Researcher: The target is an RNA-binding S4 domain-containing protein from Erythrobacteraceae: MSECGDRGESLRIDRLLWMLRLAKSRSAAQEIVGSGHIRRNGIRVTRMSQPVCAGDVLTVPLGRAIRVIELASLPTRRGPALEAQSHYRELGSGGHIGETVTPALDDPDMRP

The starting nanobody, numbered sequentially, is: EVQLVESGGGVVQPGGSLRLSCAASGFTSDKDEDYWYRQAAGIERELIATIDREGEPLYVDSVKGRFTISRDNSENTMYLQMNSLRAEDTGLYYCARLVGGGRPRFYWGQGTLVTVSS

Folding the sequences together gives this model.
């Protein structure tokens, strides 16, 4: 049942994509999941209801791009863009070269 | 200690081909999700291809049909075959690996330069 261990709350991946403004609508989020190309922690996602939690890394094809994001926290609503962006960090953006670190340590400033 | 090291970059004419390699060492899993990113001057690094734990690839539209990501687990090496190269493919190419599971970890290589020019 809990695929997040005792991390507490989880959220359906289709709702997460919508709440983070990575999909324009709930139906668009479901189409993105239904394409079969989303991966959670390196494992292909097949269910709209796949639970996700803080610390997960998602590979998400979005239009012409593929985004790899690490969830810092779960949203509780579809809020403004800045609020949505506060919940995740894009892996691979920026100028990190030759670095071999965990996703949580790609940018040490992201640790509380 | 884990490490990813890219090689195979160089100078090539438009329409030409290159094969990039990404040698992995120190990893205990051989079925992680692997990635190629590239970065042109003045632009943010962009993901261009992935290969998942089961070997299934995914490409952005700009490289689809021209680039092929693959993995040879016996050599612990990932590859990017780049065909029909164009000037806009010029940039630094980085491999990356997500070691999946309960606590995912993301690792980067150092980059290898690809220049497509006459």
């Amino acid at each position: 049942m809990s695929e997040c261990g005792d991390r507490g709350e989880s959220l359906r991946i289709d709702r997460l994509l919508w709440m983070l403004r990575l999909a324009k609508s709930r139906s668009a989020a479901q189409e993105i999941v239904g394409s079969g190309h989303i991966r959670r922690n390196g494992i292909r996602v097949t269910r709209m209801s796949q639970p996700v939690c803080a610390g997960d890394v998602l590979t998400v094809p979005l239009g012409r791009a593929i985004r790899v994001i690490e969830l810092a926290s779960l949203p509780t609503r579809r809020g403004p863009a800045l609020e949505a962006q506060s919940h995740y960090r894009e892996l691979g953006s920026g100028g990190h070269i030759g670095e071999t670190v965990t996703p949580a340590l790609d940018d040490p400033d992201m640790r509380p | 200690e884990v490490q990813l090291v890219e090689s195979g970059g160089g100078v090539v004419q438009p329409g030409g081909s290159l094969r990039l390699s990404c040698a992995a060492s120190g990893f205990t899993s051989d079925k992680d999700e692997d990635y190629w990113y590239r970065q042109a001057a003045g632009i943010e690094r962009e993901l261009i291809a992935t290969i998942d734990r089961e070997g299934e690839p995914l490409y952005v539209d700009s490289v689809k049909g021209r680039f092929t990501i693959s993995r040879d687990n016996s050599e612990n090496t990932m590859y990017l075959q780049m065909n029909s190269l164009r000037a806009e493919d010029t940039g630094l190419y980085y491999c990356a690996r997500l070691v999946g599971g309960g606590r995912p970890r993301f690792y980067w290589g150092q980059g290898t330069l690809v220049t497509v020019s006459s």

Modeller: All structures and outcomes here come from comparing computed predictions, not from measurements.

Researcher: The binder's CDR2 residues Asp52 and Glu56 both contact target Arg39 and salt-bridge to Arg44. Tell me whether Asp52Lys with Glu56Gln affects binding.

Modeller: It seems to: predicted binding weakens. Lys52 still meets target Arg39 and hydrogen-bonds to the Gly42 backbone, but Gln56 disengages. Removing acids and adding positive charge beside arginines probably hurts.

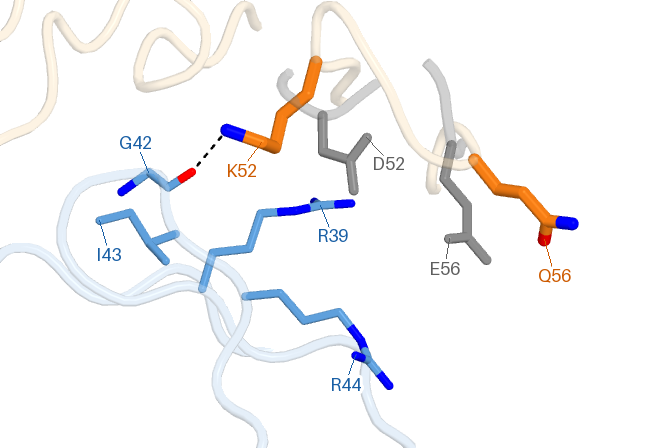
Asp52Lys and Glu56Gln near target Arg39 and Arg44, with old side chains gray, new ones orange and target residues blue. The close-ups each come from a single predicted structure, whose polar contacts are dashed; the text follows the consensus of the predictions, so the two can differ.

Researcher: Binder Glu56 pairs with target Arg44, while Gly100 grazes target Asn41. Should I expect Glu56Asp with Gly100Ser to boost binding?

Modeller: Yes, a boost is predicted, making this mutant the incumbent. Asp56 keeps the salt bridge and also rests against Arg44, while Ser100 hydrogen-bonds to the Asn41 backbone. Either mutation could be responsible.

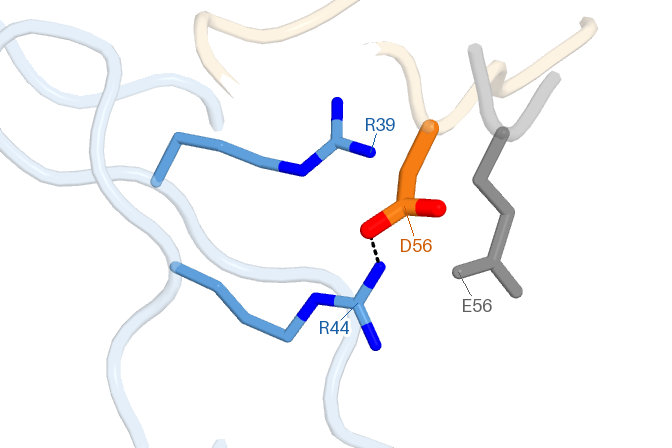
Glu56Asp beside target Arg39 and Arg44.

Researcher: I'm deciding whether to order Arg53Leu with Leu98Phe. Arg53 lies against target Gly42 and Ile43, and Leu98 against target Asn41 and Val57. Is it better or worse than the incumbent?

Modeller: Far worse; predicted binding drops. Leu53 loses Ile43, and although Phe98 keeps its neighbours, binder Tyr35 loses its hydrogen bond to target Thr59. Lost packing or the ring's bulk may explain it.

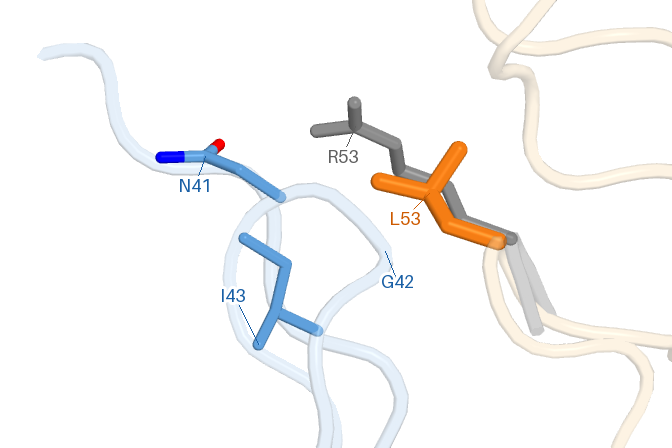
Arg53Leu beside target Asn41, Gly42 and Ile43.

Researcher: In the incumbent, Asp52 salt-bridges to target Arg39, and Tyr107 hydrogen-bonds to target Asp107. Is the interaction likely to be reinforced by Asp52Pro with Tyr107Met?

Modeller: No, it is predicted to be undermined. Pro52 touches Arg39 but cannot pair with its charge, and Met107 finds no stable partner. Both polar losses plausibly contribute.

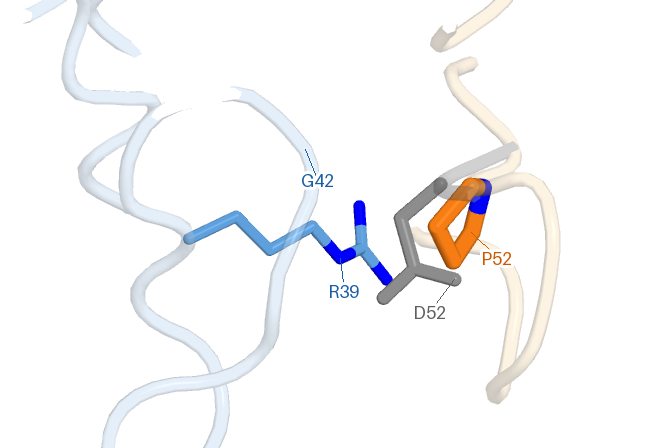
Asp52Pro near target Arg39 and Gly42, with the old binder laid onto the new pose.

Researcher: Binder Asp56 engages target Arg39 and Arg44, and Leu58 sits against target His37, Arg39, Pro61 and Ile66. What's Asp56Trp with Leu58Glu likely to do to binding?

Modeller: Likely nothing, by prediction, so the incumbent stays. Trp56 lies against Arg44, while Glu58 hydrogen-bonds to His37 and keeps Pro61. These contacts may offset the lost salt bridge.

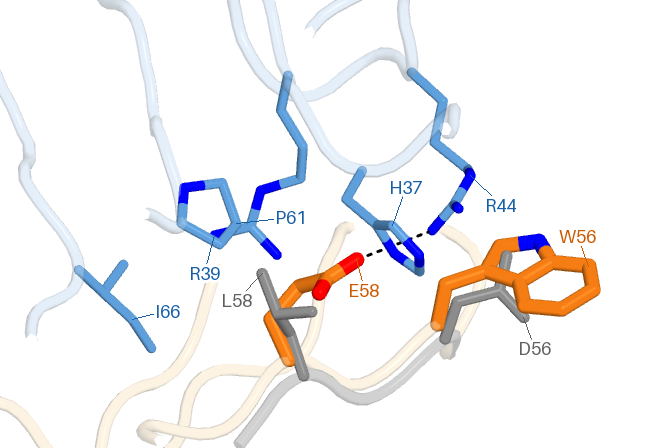
Asp56Trp and Leu58Glu among target His37, Arg39, Arg44, Pro61 and Ile66.

Researcher: Binder Glu33 salt-bridges to target Arg39 and contacts Gly42 and Thr59; binder Thr50 hydrogen-bonds to the same arginine. Tell me whether Glu33Val with Thr50Asp affects binding.

Modeller: It seems to: modelled binding weakens greatly. Asp50 forms a salt bridge with Arg39, but Val33 keeps only Gly42 and the binder shifts. Valine may be too short, or the relocated charge poorly placed.

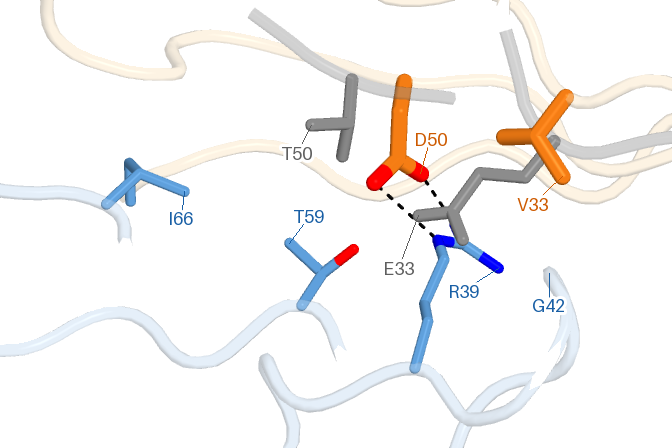
Glu33Val and Thr50Asp near target Arg39, Gly42 and Thr59.

Researcher: Leu58 covers the target's His37, Arg39, Pro61 and Ile66, and Tyr107 bonds to target Asp107. Should I expect Leu58Asn with Tyr107His to boost binding?

Modeller: No, expect a decline. Asn58 retains only Ile66, and His107 makes no lasting contact. The binder seemingly gives up packing at both sites without compensation.

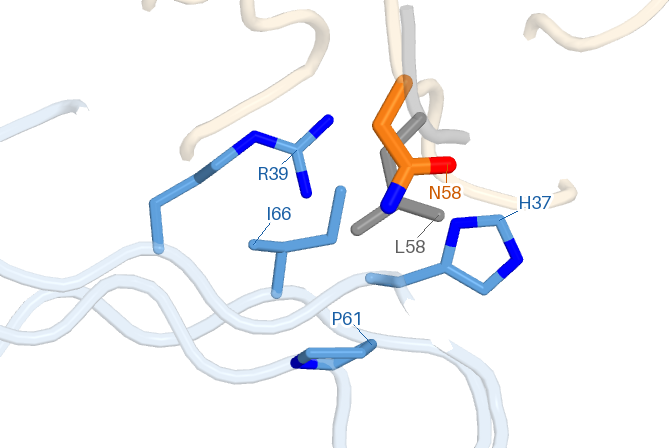
Leu58Asn among target His37, Arg39, Pro61 and Ile66.

Researcher: Binder Arg103 only brushes target Met110 and Arg111, while Tyr107 holds target Asp107. If I order Arg103Trp with Tyr107Met, does it bind better or worse?

Modeller: Worse; computed binding drops. Trp103 hardly reaches target Glu70, Met107 disengages, and binder Ser100 lets go of target Asn41. Each mutant lacking Tyr107 has declined, suggesting it matters, though it never changes alone.

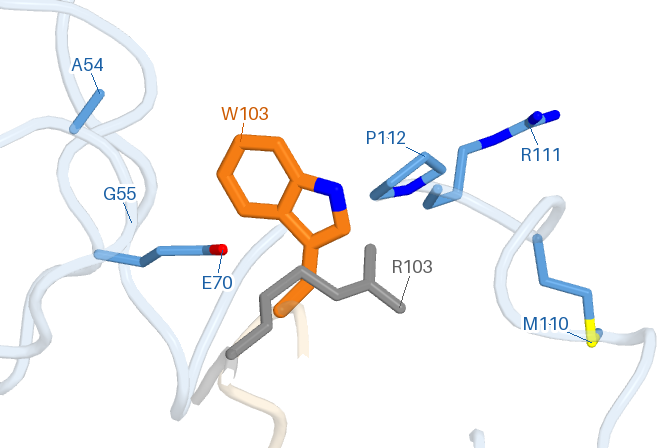
Arg103Trp with target Glu70, Met110 and Arg111.

Researcher: Binder Tyr35 hydrogen-bonds to target Thr59 and leans on Val68; Pro104 rests on target Val57. Would Tyr35Trp with Pro104Asn reinforce the interaction?

Modeller: No, the prediction is a weaker one. Asn104 gains hydrogen bonds to target Asn41 and the Gly55 backbone, but Trp35 keeps only Val68 and the pose moves. A larger ring or a more flexible CDR3 might outweigh the new bonds.

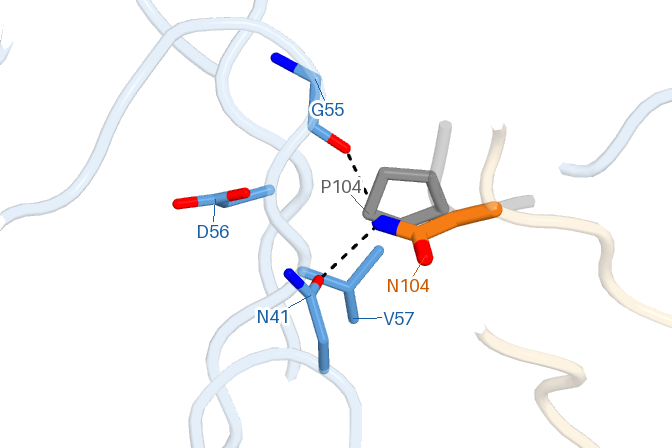
Pro104Asn beside target Asn41, Gly55 and Val57.

Researcher: Binder Asp32 has no stable partner, while Glu33 pairs with target Arg39 and contacts Gly42 and Thr59. What's Asp32Ile with Glu33Met likely to do to binding?

Modeller: Enhance it, by prediction, and this mutant becomes the incumbent. Ile32 stays unengaged, while Met33 lies against Arg39, Gly42 and Thr59. In the shifted pose, binder Arg53 bonds to target Asn41's backbone and Trp108 reaches target Met110. Flexible nonpolar packing apparently can replace the salt bridge, though neither mutation is isolated.

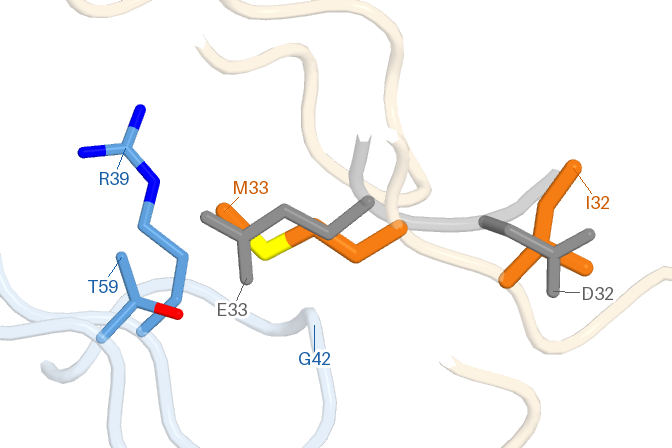
Asp32Ile and Glu33Met with target Arg39, Gly42 and Thr59.

Researcher: Binder Asp52 still pairs with target Arg39, and Leu98 touches target Asn41 and Val57. Tell me whether Asp52Gln with Leu98Ile affects binding.

Modeller: It seems to: predicted binding weakens sharply. No reliable bound arrangement emerges, so contacts cannot explain it. Losing the charge and branching nearer the backbone are both possible causes.

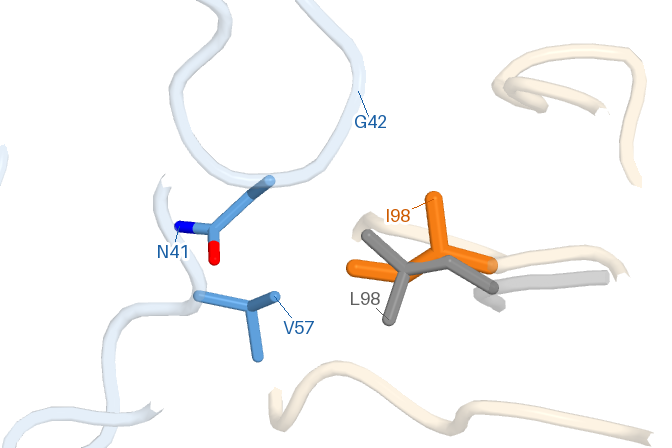
Leu98Ile with target Asn41, Gly42 and Val57.

Researcher: Tyr35 bonds to target Thr59 and touches Val68, while binder Thr50 skims Thr59. Should I expect Tyr35Leu with Thr50Val to boost binding?

Modeller: No, expect little change; the incumbent stays. Leu35 only grazes Val68 and Val50 is unengaged, but the binder resettles, bringing Pro104 to target Glu70 and Phe106 to target Gly92. Those gains may compensate.

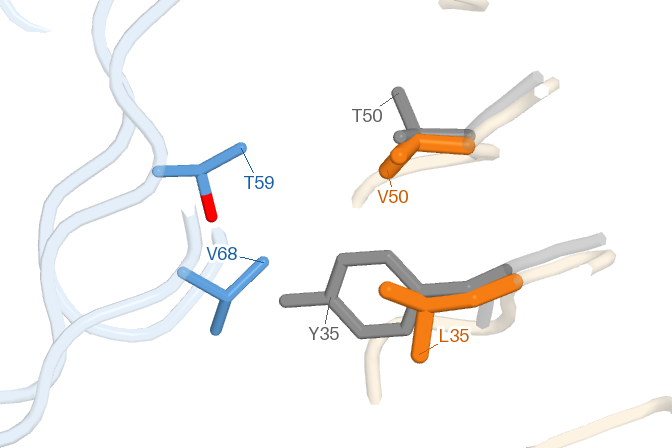
Tyr35Leu and Thr50Val near target Thr59 and Val68.

Researcher: I'm considering ordering Tyr35Asp with Tyr59Asp. Tyr35 contacts target Thr59 and Val68, and binder Tyr59 just reaches target Ile66. Better or worse than the incumbent?

Modeller: Much worse, as modelled. Asp35 loses its contacts, while Asp59 remains marginal. Since leucine is tolerated at 35, charge near nonpolar Val68 may be the trouble, although Asp59 could contribute.

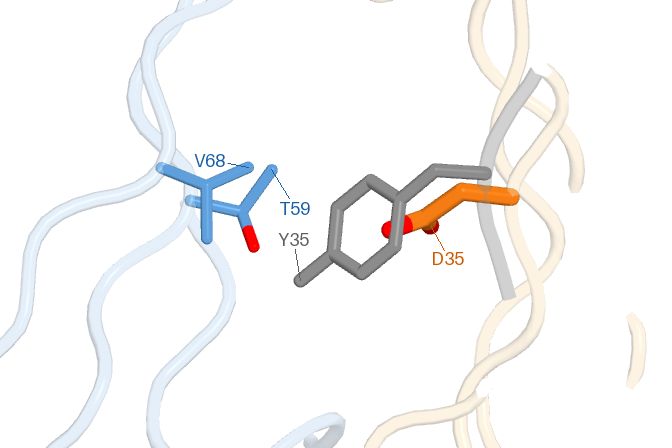
Tyr35Asp near target Thr59 and Val68.

Researcher: Leu58 rests on target His37, Pro61 and Ile66, the last of which binder Tyr59 brushes. Is Leu58Pro with Tyr59His likely to reinforce the interaction?

Modeller: No, it is expected to undermine it. His59 settles against Ile66, but Pro58 leaves the patch as the binder moves. Lost leucine packing or proline's backbone constraint could be responsible.

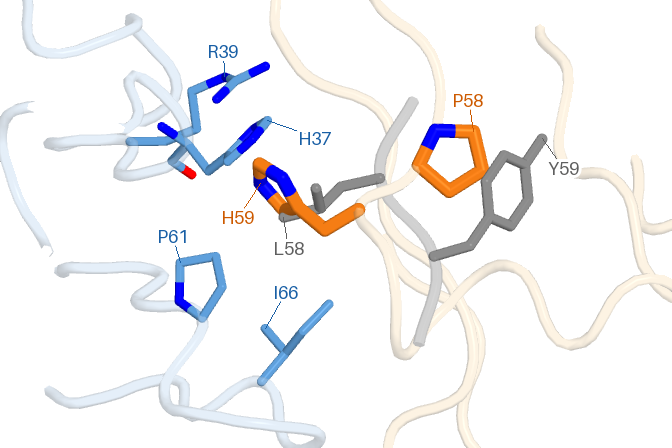
Leu58Pro and Tyr59His near target His37, Pro61 and Ile66.

Researcher: Met33 touches target Arg39, Gly42 and Thr59, and binder Arg53 holds the target loop from Asn41 to Ile43. What's Met33Tyr with Arg53Thr likely to do to binding?

Modeller: Diminish it greatly, by prediction. Tyr33 loses Gly42, and Thr53 has no lasting contact. Releasing that loop from both positions is a plausible cause.

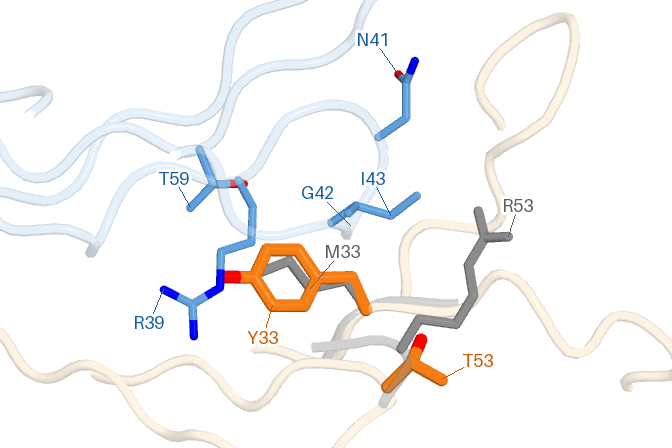
Met33Tyr and Arg53Thr among target Arg39, Asn41, Gly42, Ile43 and Thr59.

Researcher: Binder Thr50 scarcely meets target Thr59, and binder Arg105 has no consistent contact. Tell me whether Thr50Ser with Arg105Thr affects binding.

Modeller: It doesn't appear to in the prediction, so neither is kept. Neither new residue engages the target. Despite a shift and some lost packing elsewhere, these side chains seem to contribute little.

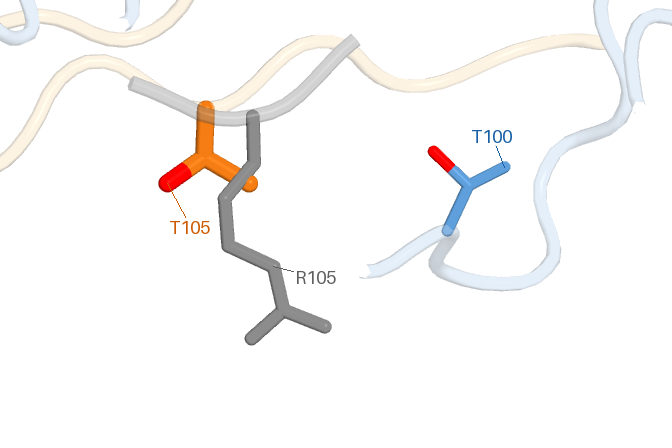
Arg105Thr with target Thr100.

Researcher: Asp52 salt-bridges to target Arg39, while Arg53 bonds to the target backbone at Asn41 and Gly42 and touches Ile43. Should I expect Asp52Glu with Arg53Lys to boost binding?

Modeller: No, expect a decline. Glu52 preserves the salt bridge, but Lys53 loses the loop and the pose shifts. Both charges are conserved, so side-chain length and shape probably matter too.

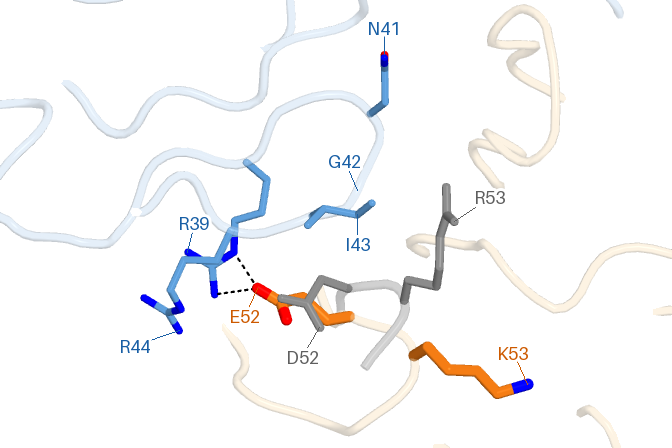
Asp52Glu and Arg53Lys near target Arg39, Asn41, Gly42 and Ile43.

Researcher: Which design ranks highest overall?

Modeller: The one carrying Asp32Ile, Glu33Met, Glu56Asp and Gly100Ser, with a confidently modelled interface and far better predicted binding than the start: EVQLVESGGGVVQPGGSLRLSCAASGFTSDKIMDYWYRQAAGIERELIATIDREGDPLYVDSVKGRFTISRDNSENTMYLQMNSLRAEDTGLYYCARLVSGGRPRFYWGQGTLVTVSS

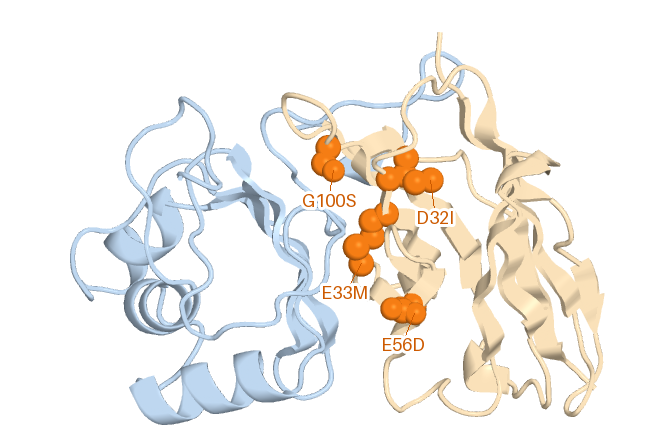
The final complex, target pale blue and binder pale orange, with side chains that differ from the start as orange spheres.

Researcher: What does this target want from a binder?

Modeller: Mutations come in pairs here, so individual preferences are inferences. Around the target's Arg39 to Arg44 loop, the predictions favor a short acid at binder position 52, arginine at 53 and flexible, nonpolar methionine at 33. They also favor Asp56 facing target Arg44, and Leu98 and Ser100 against target Asn41.

Beyond that loop, they favor Leu58 on target His37, Pro61 and Ile66, Pro104 on target Val57, tyrosine or leucine at 35, and keeping Tyr107. Binder position 50 tolerates small neutral residues, and Trp56 with Glu58 is an even trade.

They disfavor mutants that replace binder Asp52, Arg53 or Leu98, or that put aspartate at 35 or 50, valine or tyrosine at 33, or asparagine or proline at 58. Keeping a charge or adding hydrogen bonds is not enough when the surrounding fit suffers.